The target was the antitoxin VbhA domain-containing protein.

Target sequence: MSRLVREWLLALGLYHLTTHEDRKEIDRIIEERYGMYCDDAIAQGLVSEEEFREIVEAVLRRRRKRKKVELVEIA

Starting antibody Fv, numbered sequentially along each chain: VH: QVQLVQSGSELKKPGASVKVSCKASGYSFTYGNMHWVRQAPGQGLEWMGWIEIYPGKPTYADDFKGRFVFSLDTSVSTAYLQISSLKAEDTAVYYCARIELQTLSFAYWGQGTLVTVSS VL: DIVMTQSPLSLPVTPGEPASISCKSSQSLLFESIGKSILAWYLQKPGQSPQLLIYWDSNRASGVPDRFSGSGSGTDFTLKISRVEAEDVGVYYCKQNVGLPAFGQGTKLEIK

Co-folded model of the target and the binder:
Amino acid sequence: MSRLVREWLLALGLYHLTTHEDRKEIDRIIEERYGMYCDDAIAQGLVSEEEFREIVEAVLRRRRKRKKVELVEIA
Amino acid sequence: QVQLVQSGSELKKPGASVKVSCKASGYSFTYGNMHWVRQAPGQGLEWMGWIEIYPGKPTYADDFKGRFVFSLDTSVSTAYLQISSLKAEDTAVYYCARIELQTLSFAYWGQGTLVTVSS
Amino acid sequence: DIVMTQSPLSLPVTPGEPASISCKSSQSLLFESIGKSILAWYLQKPGQSPQLLIYWDSNRASGVPDRFSGSGSGTDFTLKISRVEAEDVGVYYCKQNVGLPAFGQGTKLEIK
Repeated sequence: MSRLVREWLLALGLYHLTTHEDRKEIDRIIEERYGMYCDDAIAQGLVSEEEFREIVEAVLRRRRKRKKVELVEIA
Repeated sequence: QVQLVQSGSELKKPGASVKVSCKASGYSFTYGNMHWVRQAPGQGLEWMGWIEIYPGKPTYADDFKGRFVFSLDTSVSTAYLQISSLKAEDTAVYYCARIELQTLSFAYWGQGTLVTVSS
Repeated sequence: DIVMTQSPLSLPVTPGEPASISCKSSQSLLFESIGKSILAWYLQKPGQSPQLLIYWDSNRASGVPDRFSGSGSGTDFTLKISRVEAEDVGVYYCKQNVGLPAFGQGTKLEIK
């Protein structure tokens, strides 16, 4: 798991809202976009605060939608 | 153009309460942490804790668990520090500060609020 | 908790002379993946809020003159001013952000 992604989530006050799987997904999205290890992309300044916030919100939104689908299937 | 603007100085008696405000502008007040830093006269900077803007969860440094309360009003992009049962030793300048992600450092500071507690 | 220890606590300097301030942390601040430590230096000029000078142990913040330089590794850090100017007067703080934020005690730089 990315140490810089963790530190950015902590600085934004978002760490506790993410699961381990959410954080792995954030890592994967950054790595896919920039073709490198996520901490390297962050350290090189390739990921803006705005892009990072958008990625985190997208990951959290997808998890909430999946959770709703699971609840409907169970009920 | 991130700006943090704090409320004006306060003169209080021991046993009273004070509420310092820190209004943020120039960025989205949706996520992030607002930090509070104390500086007693002639002394160094002392980190007091932070409040997570979402969901409004405070974290206090050990020396500030008790009479110090962080709160928010997100409708006006403002963080608050409330100190109850004021003591003379609470006389200090209180700063709000925010971390900038690229530096992981306090790039943004309020101007400070002097709270004076005297008989 | 990570303790930050600065030395000296008082530093009188003649204008145009170099200055050096030490900061030690009780634990390593190194992020091995990037080869840098998450350590910052701040200057608080008289009557002002602190301002960021150096971040990630050695990177100058925007607008900071190149006479300021940071160096160090893991636990031992140094801020250097190659030629002190009158406007450099104030208190210098190191600060870490690996765990809960913690400041050093401060180093008061004064012109002789």

All structures were modelled, and whether a replacement strengthened, weakened or maintained binding was decided by computation, not measurement.

The first design combined heavy-chain Leu101→Gly and Gln102→Lys in CDR-H3 and was predicted to destabilize the complex greatly. The leucine had rested against target Trp8, Leu12 and Glu49, while the glutamine had touched Trp8 and hydrogen-bonded to the Val47 backbone. No reliable bound arrangement emerged, and neither replacement was kept.

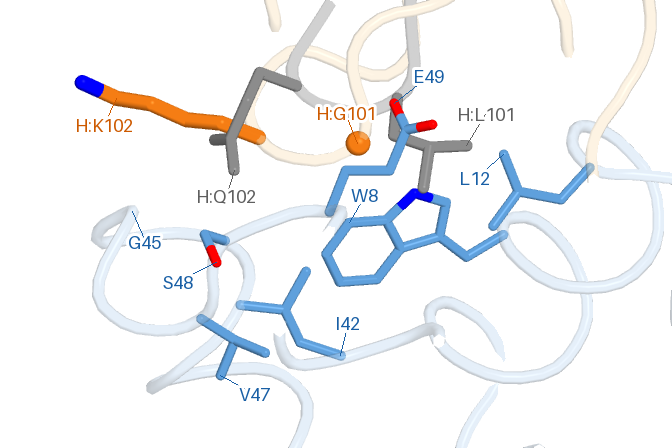
Heavy-chain Leu101→Gly and Gln102→Lys near target Trp8, Leu12 and Val47, with old side chains gray, new ones orange and target residues blue. The close-ups each come from a single predicted structure, whose polar contacts are dashed; the text goes by what most predictions agree on, which may be fewer bonds.

Heavy-chain Gly32→Met in CDR-H1 left computed binding about level. A backbone hydrogen bond with target Leu12 gave way to packing against the same residue, perhaps an even trade. The starting antibody remained the best design so far.

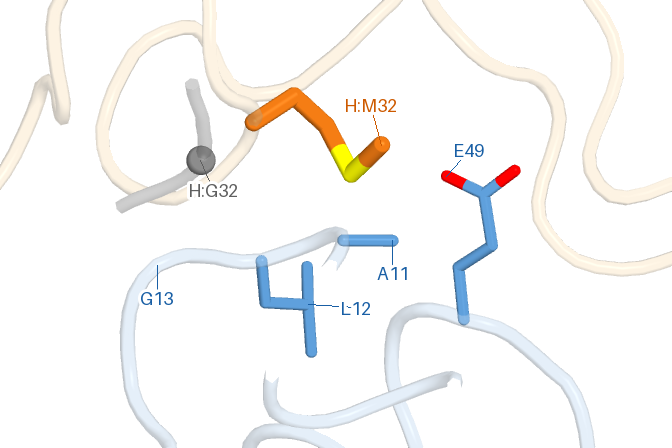
Heavy-chain Gly32→Met beside target Ala11, Leu12 and Gly13.

With heavy-chain Asn33→Thr, predicted affinity increased. Asparagine had hydrogen-bonded to the backbones of target Leu10 and Gly13. Threonine bonded to the Ala11 backbone instead and retained the main-chain bond to that residue, suggesting that a short, branched hydroxyl side chain suited this helix end. The replacement was carried forward.

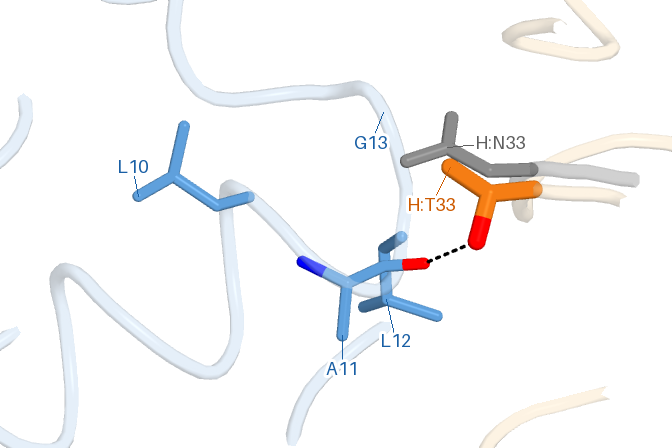
Heavy-chain Asn33→Thr beside target Leu10, Ala11 and Gly13.

Heavy-chain Thr30→Asn together with light-chain Ile38→Leu was computed to be favorable, and both joined the best design so far. Neither position touched the target consistently, before or after. Light-chain Ser33 gained packing against target Asp39, but the contacts offered no direct explanation.

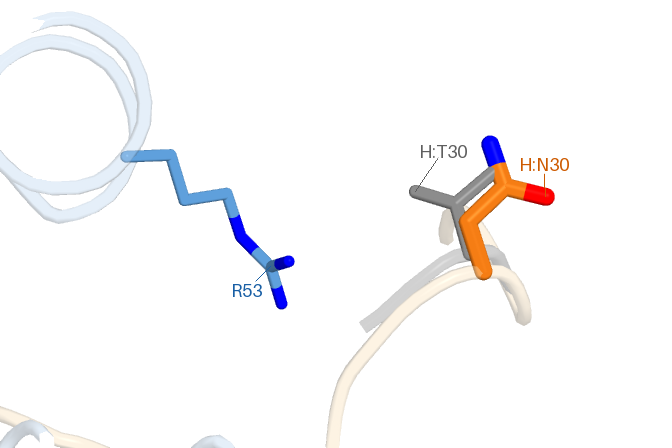
Heavy-chain Thr30→Asn with target Arg53.

Computed binding went down sharply with heavy-chain Tyr54→Arg and Leu104→Gln. The tyrosine in CDR-H2 had lain against target Leu17, and the leucine in CDR-H3 against Glu7 and Trp8. Polar replacements may have suited these largely nonpolar contacts poorly, though the complex could not be modelled with confidence.

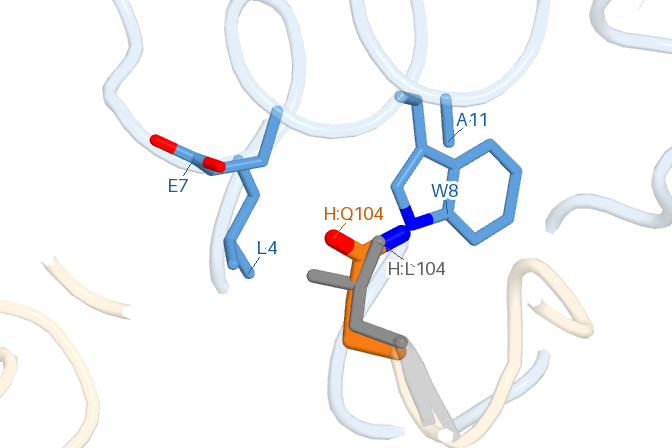
Heavy-chain Leu104→Gln near target Leu4, Glu7, Trp8 and Ala11.

Pairing heavy-chain Tyr31→Asn with light-chain Leu30→Gly was computed to be highly unfavorable. Tyrosine had covered target Leu14 and Arg53, whereas the smaller asparagine only grazed Leu12 and Arg53. The light-chain glycine preserved a backbone hydrogen bond to target Arg3. Losing the ring was a plausible cause, but it was not tested alone.

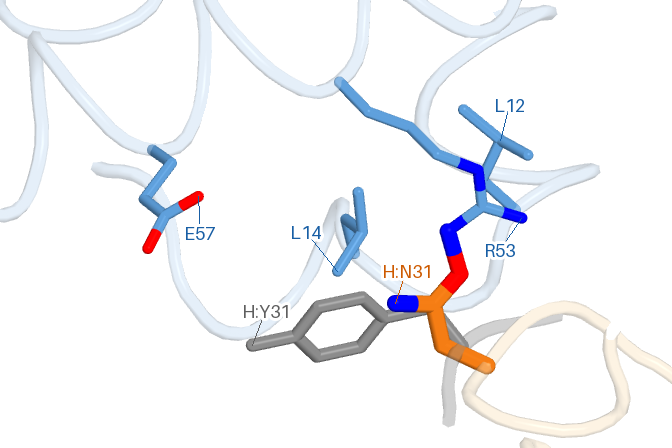
Heavy-chain Tyr31→Asn near target Leu12, Leu14, Arg53 and Glu57.

Heavy-chain Leu101→Ile decreased predicted affinity. Isoleucine still met target Trp8, Leu12 and Glu49, but heavy-chain Tyr31 and Thr33 lost backbone hydrogen bonds to target Arg53 and Ala11, while heavy-chain Tyr54 gained one to target His16. Branching closer to the backbone may have shifted how the antibody sat.

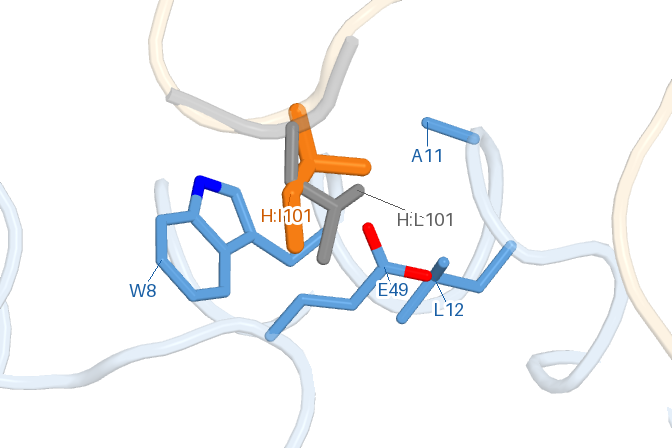
Heavy-chain Leu101→Ile among target Trp8, Ala11, Leu12 and Glu49.

In CDR-L1, light-chain Phe31→Thr with Ser33→Trp was predicted to destabilize the complex severely. Phenylalanine had spanned target Arg3, Leu4 and Glu7, and serine had hydrogen-bonded to Asp39. The pair removed a broad contact surface and added bulk at a small polar site, and no dependable binding geometry was found.

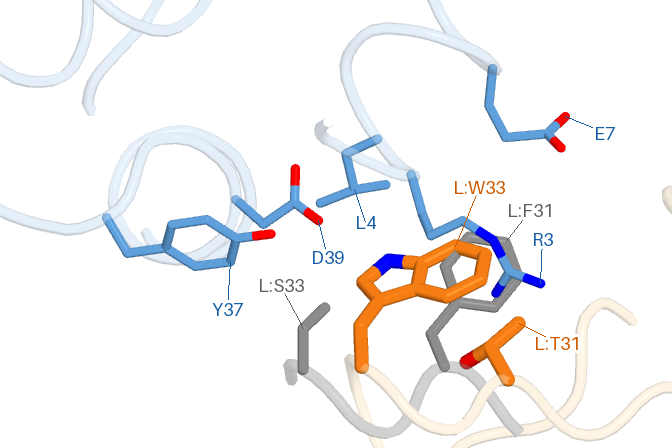
Light-chain Phe31→Thr and Ser33→Trp near target Arg3, Leu4, Glu7 and Asp39.

Light-chain Phe31→Lys alone sent computed binding far down. Lysine formed a salt bridge with target Glu7 but gave up the ring's packing, and neighboring light-chain Leu30 lost its hydrogen bond to target Arg3. A charge pair apparently could not substitute for a flat surface against this helix.

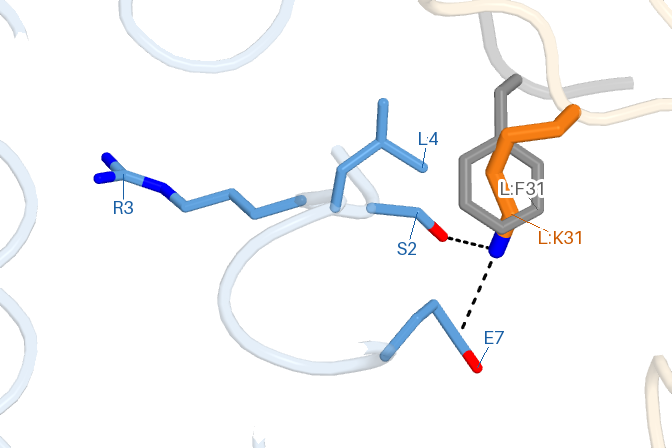
Light-chain Phe31→Lys beside target Arg3, Leu4 and Glu7.

For heavy-chain Leu101→Phe, predicted affinity decreased steeply. The ring kept leucine's partners and also reached target Phe52, while heavy-chain Tyr31 lost its backbone hydrogen bond to target Arg53. As with isoleucine, shape seemed to matter more than simply being hydrophobic.

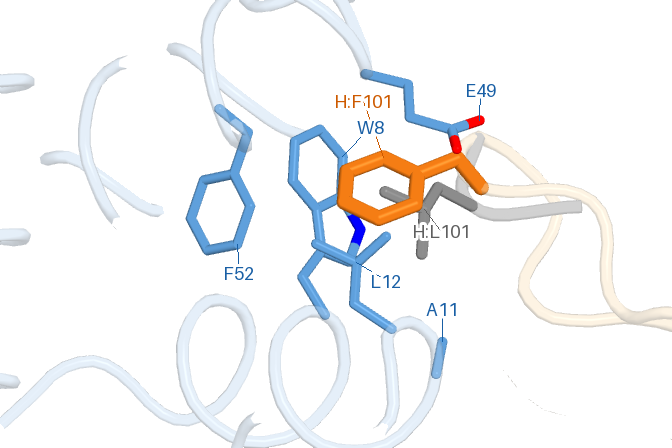
Heavy-chain Leu101→Phe among target Trp8, Leu12, Glu49 and Phe52.

The design with heavy-chain Thr33→Gly and light-chain Ile34→Arg was computed to be very unfavorable. Glycine lacked the hydroxyl that had bonded to target Ala11, and arginine put a long, charged side chain where isoleucine had nestled against target Leu4, Asp39 and Ala43. The model was too uncertain to show new contacts.

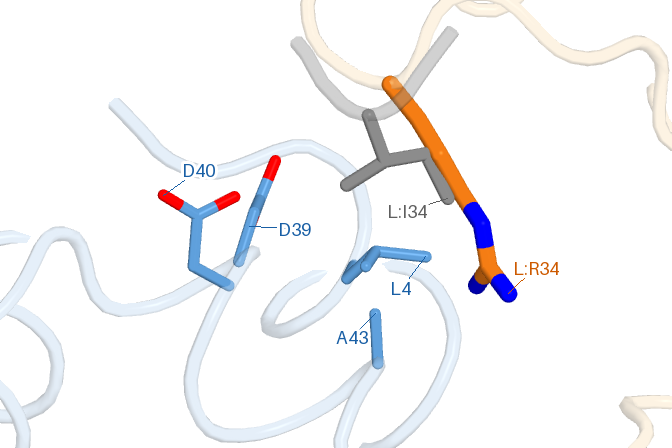
Light-chain Ile34→Arg near target Leu4, Asp39, Asp40 and Ala43.

Heavy-chain Thr33→Ala plus Gln102→Arg brought a large decrease in predicted affinity. Alanine merely brushed target Ala11, without threonine's hydrogen bonds. Arginine found no lasting partner where glutamine had engaged target Trp8 and Val47. Either loss could have contributed.

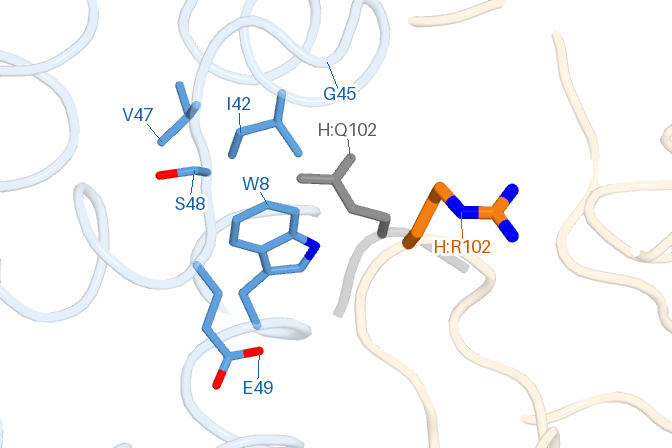
Heavy-chain Gln102→Arg near target Trp8, Val47 and Glu49.

Computed binding went down with heavy-chain Asn30→Thr and Gln102→Glu. The reversion at position 30 still made no consistent contact. Glutamate, lacking glutamine's amide donor, lost the bond to target Val47 and the contact with Trp8, and lay near Glu49. Repulsion was plausible, although the reversion might also have mattered.

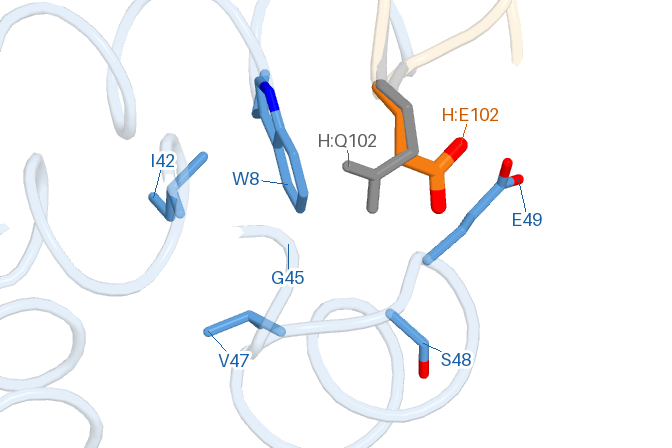
Heavy-chain Gln102→Glu near target Trp8, Val47 and Glu49.

Heavy-chain Thr33→Ser was predicted to destabilize the complex markedly. Serine's hydroxyl still bonded to the backbone of target Ala11, but the bond between the main chains disappeared. Threonine's extra methyl group may have helped hold the loop in position.

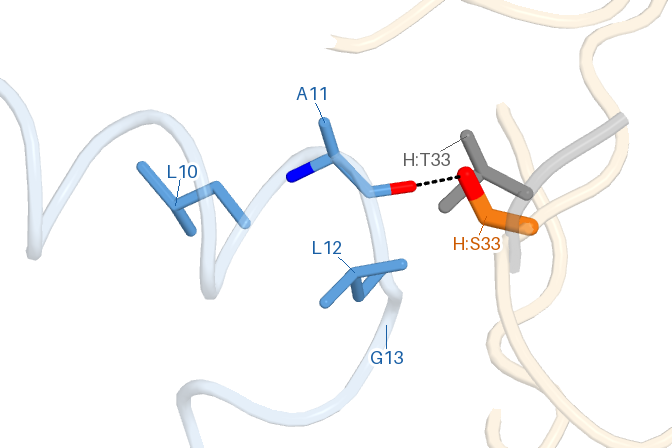
Heavy-chain Thr33→Ser beside target Ala11 and Leu12.

Combining heavy-chain Tyr31→Trp and Leu101→Gln was computed to be strongly unfavorable. Tryptophan maintained contact with target Leu14 and Arg53 and reached Glu57, but lacked tyrosine's backbone bond to Arg53. Glutamine stayed against target Trp8 and Glu49 yet lost Leu12, consistent with a poor polar fit between hydrophobic residues.

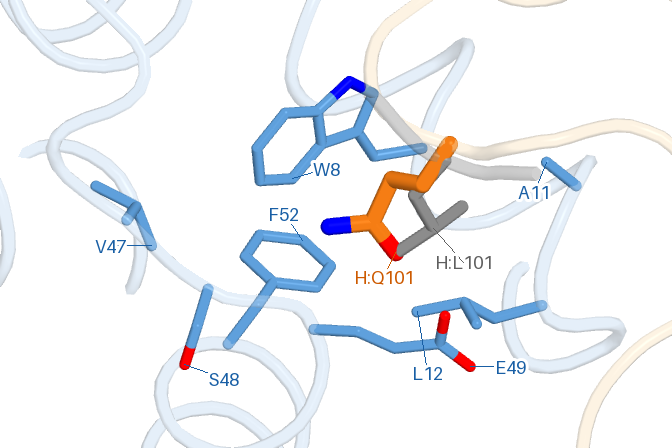
Heavy-chain Leu101→Gln near target Trp8, Leu12 and Glu49.

Predicted affinity decreased greatly with light-chain Ile34→Asp and Asn97→Tyr. Aspartate lost isoleucine's contacts, perhaps repelled by target Asp39, and light-chain Ser33 no longer hydrogen-bonded to that residue. The tyrosine in CDR-L3, like the asparagine before it, only skimmed the target. New bonds from heavy-chain Tyr27 to target Glu49 and Arg53 did not compensate.

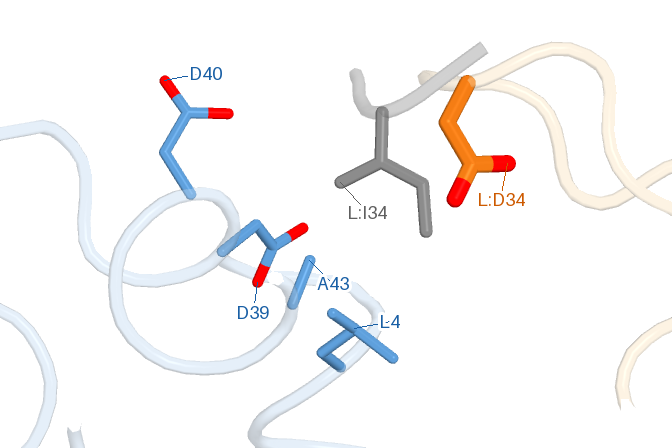
Light-chain Ile34→Asp near target Leu4, Asp39, Asp40 and Ala43.

Heavy-chain Pro55→Gly and Lys57→Arg in CDR-H2 were together predicted to stabilize the complex, and both entered the best design so far. Lysine had hardly reached target His16, whereas arginine lay against it and formed a hydrogen bond. Heavy-chain Tyr54 also gained contact with target Leu14. Glycine, like proline, stayed clear of the target but may have let the loop adjust, so the credit could not be divided.

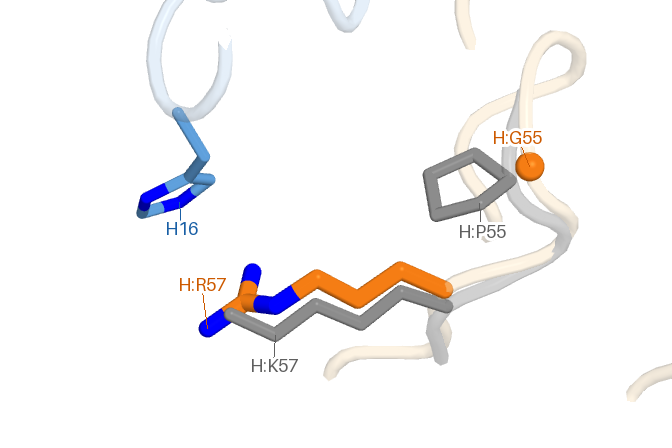
Heavy-chain Lys57→Arg and Pro55→Gly with target His16.

With heavy-chain Gly32→Ile and Leu101→Tyr, computed binding went down substantially. Isoleucine lost glycine's backbone bond with target Leu12. Tyrosine extended to target Ser48 and Phe52 and bonded to the Val47 backbone, while heavy-chain Gln102 lost its hold on target Val47 and Trp8. The larger ring may have displaced its neighbor.

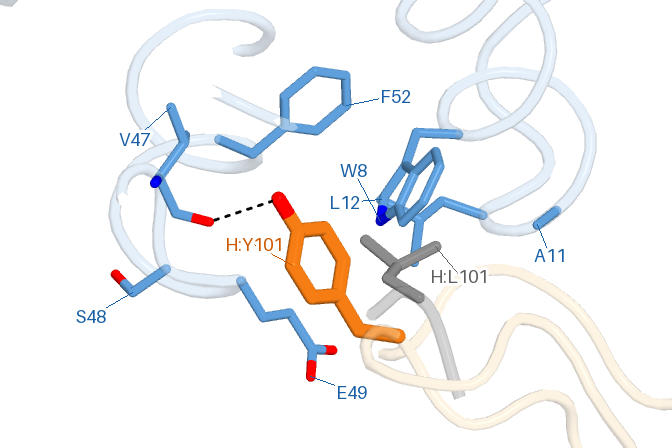
Heavy-chain Leu101→Tyr among target Trp8, Leu12, Val47, Glu49 and Phe52.

The best design overall carried heavy-chain Thr30→Asn, Asn33→Thr, Pro55→Gly and Lys57→Arg, with light-chain Ile38→Leu. Its predicted affinity was far above that of the starting antibody, and its interface was modelled with confidence.

Final sequence: VH: QVQLVQSGSELKKPGASVKVSCKASGYSFNYGTMHWVRQAPGQGLEWMGWIEIYGGRPTYADDFKGRFVFSLDTSVSTAYLQISSLKAEDTAVYYCARIELQTLSFAYWGQGTLVTVSS VL: DIVMTQSPLSLPVTPGEPASISCKSSQSLLFESIGKSLLAWYLQKPGQSPQLLIYWDSNRASGVPDRFSGSGSGTDFTLKISRVEAEDVGVYYCKQNVGLPAFGQGTKLEIK

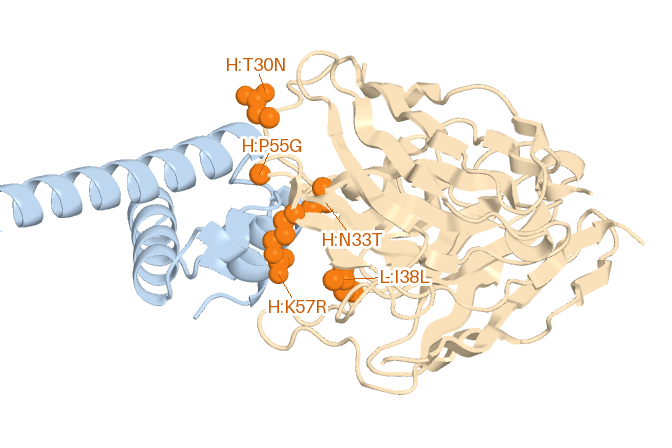
The final complex, with the target pale blue, the antibody pale orange and side chains that differ from the start as orange spheres.

The predictions favored closely fitted side chains along the target's first helix. The clearest preferences were for leucine at heavy-chain 101 against target Trp8 and Leu12, threonine at heavy-chain 33 bonding to the target Ala11 backbone, and phenylalanine at light-chain 31 across target Arg3, Leu4 and Glu7.

Paired replacements gave weaker evidence for the rest. On the heavy chain, they favored neutral Gln102 at target Val47, aromatic Tyr31 and Tyr54 around target Leu14 and Leu17, hydrophobic Leu104 at target Trp8, and Arg57, accompanied by Gly55, at target His16. On the light chain, they favored small, polar Ser33 and nonpolar Ile34 near target Asp39.

The predictions argued against reshaping or enlarging heavy-chain Leu101, trimming heavy-chain Thr33, or exchanging the light-chain Phe31 ring for a salt bridge. Designs that placed a charge at heavy-chain 102 or light-chain 34 also fared poorly, even when it was opposite to that of the nearby acidic target residues.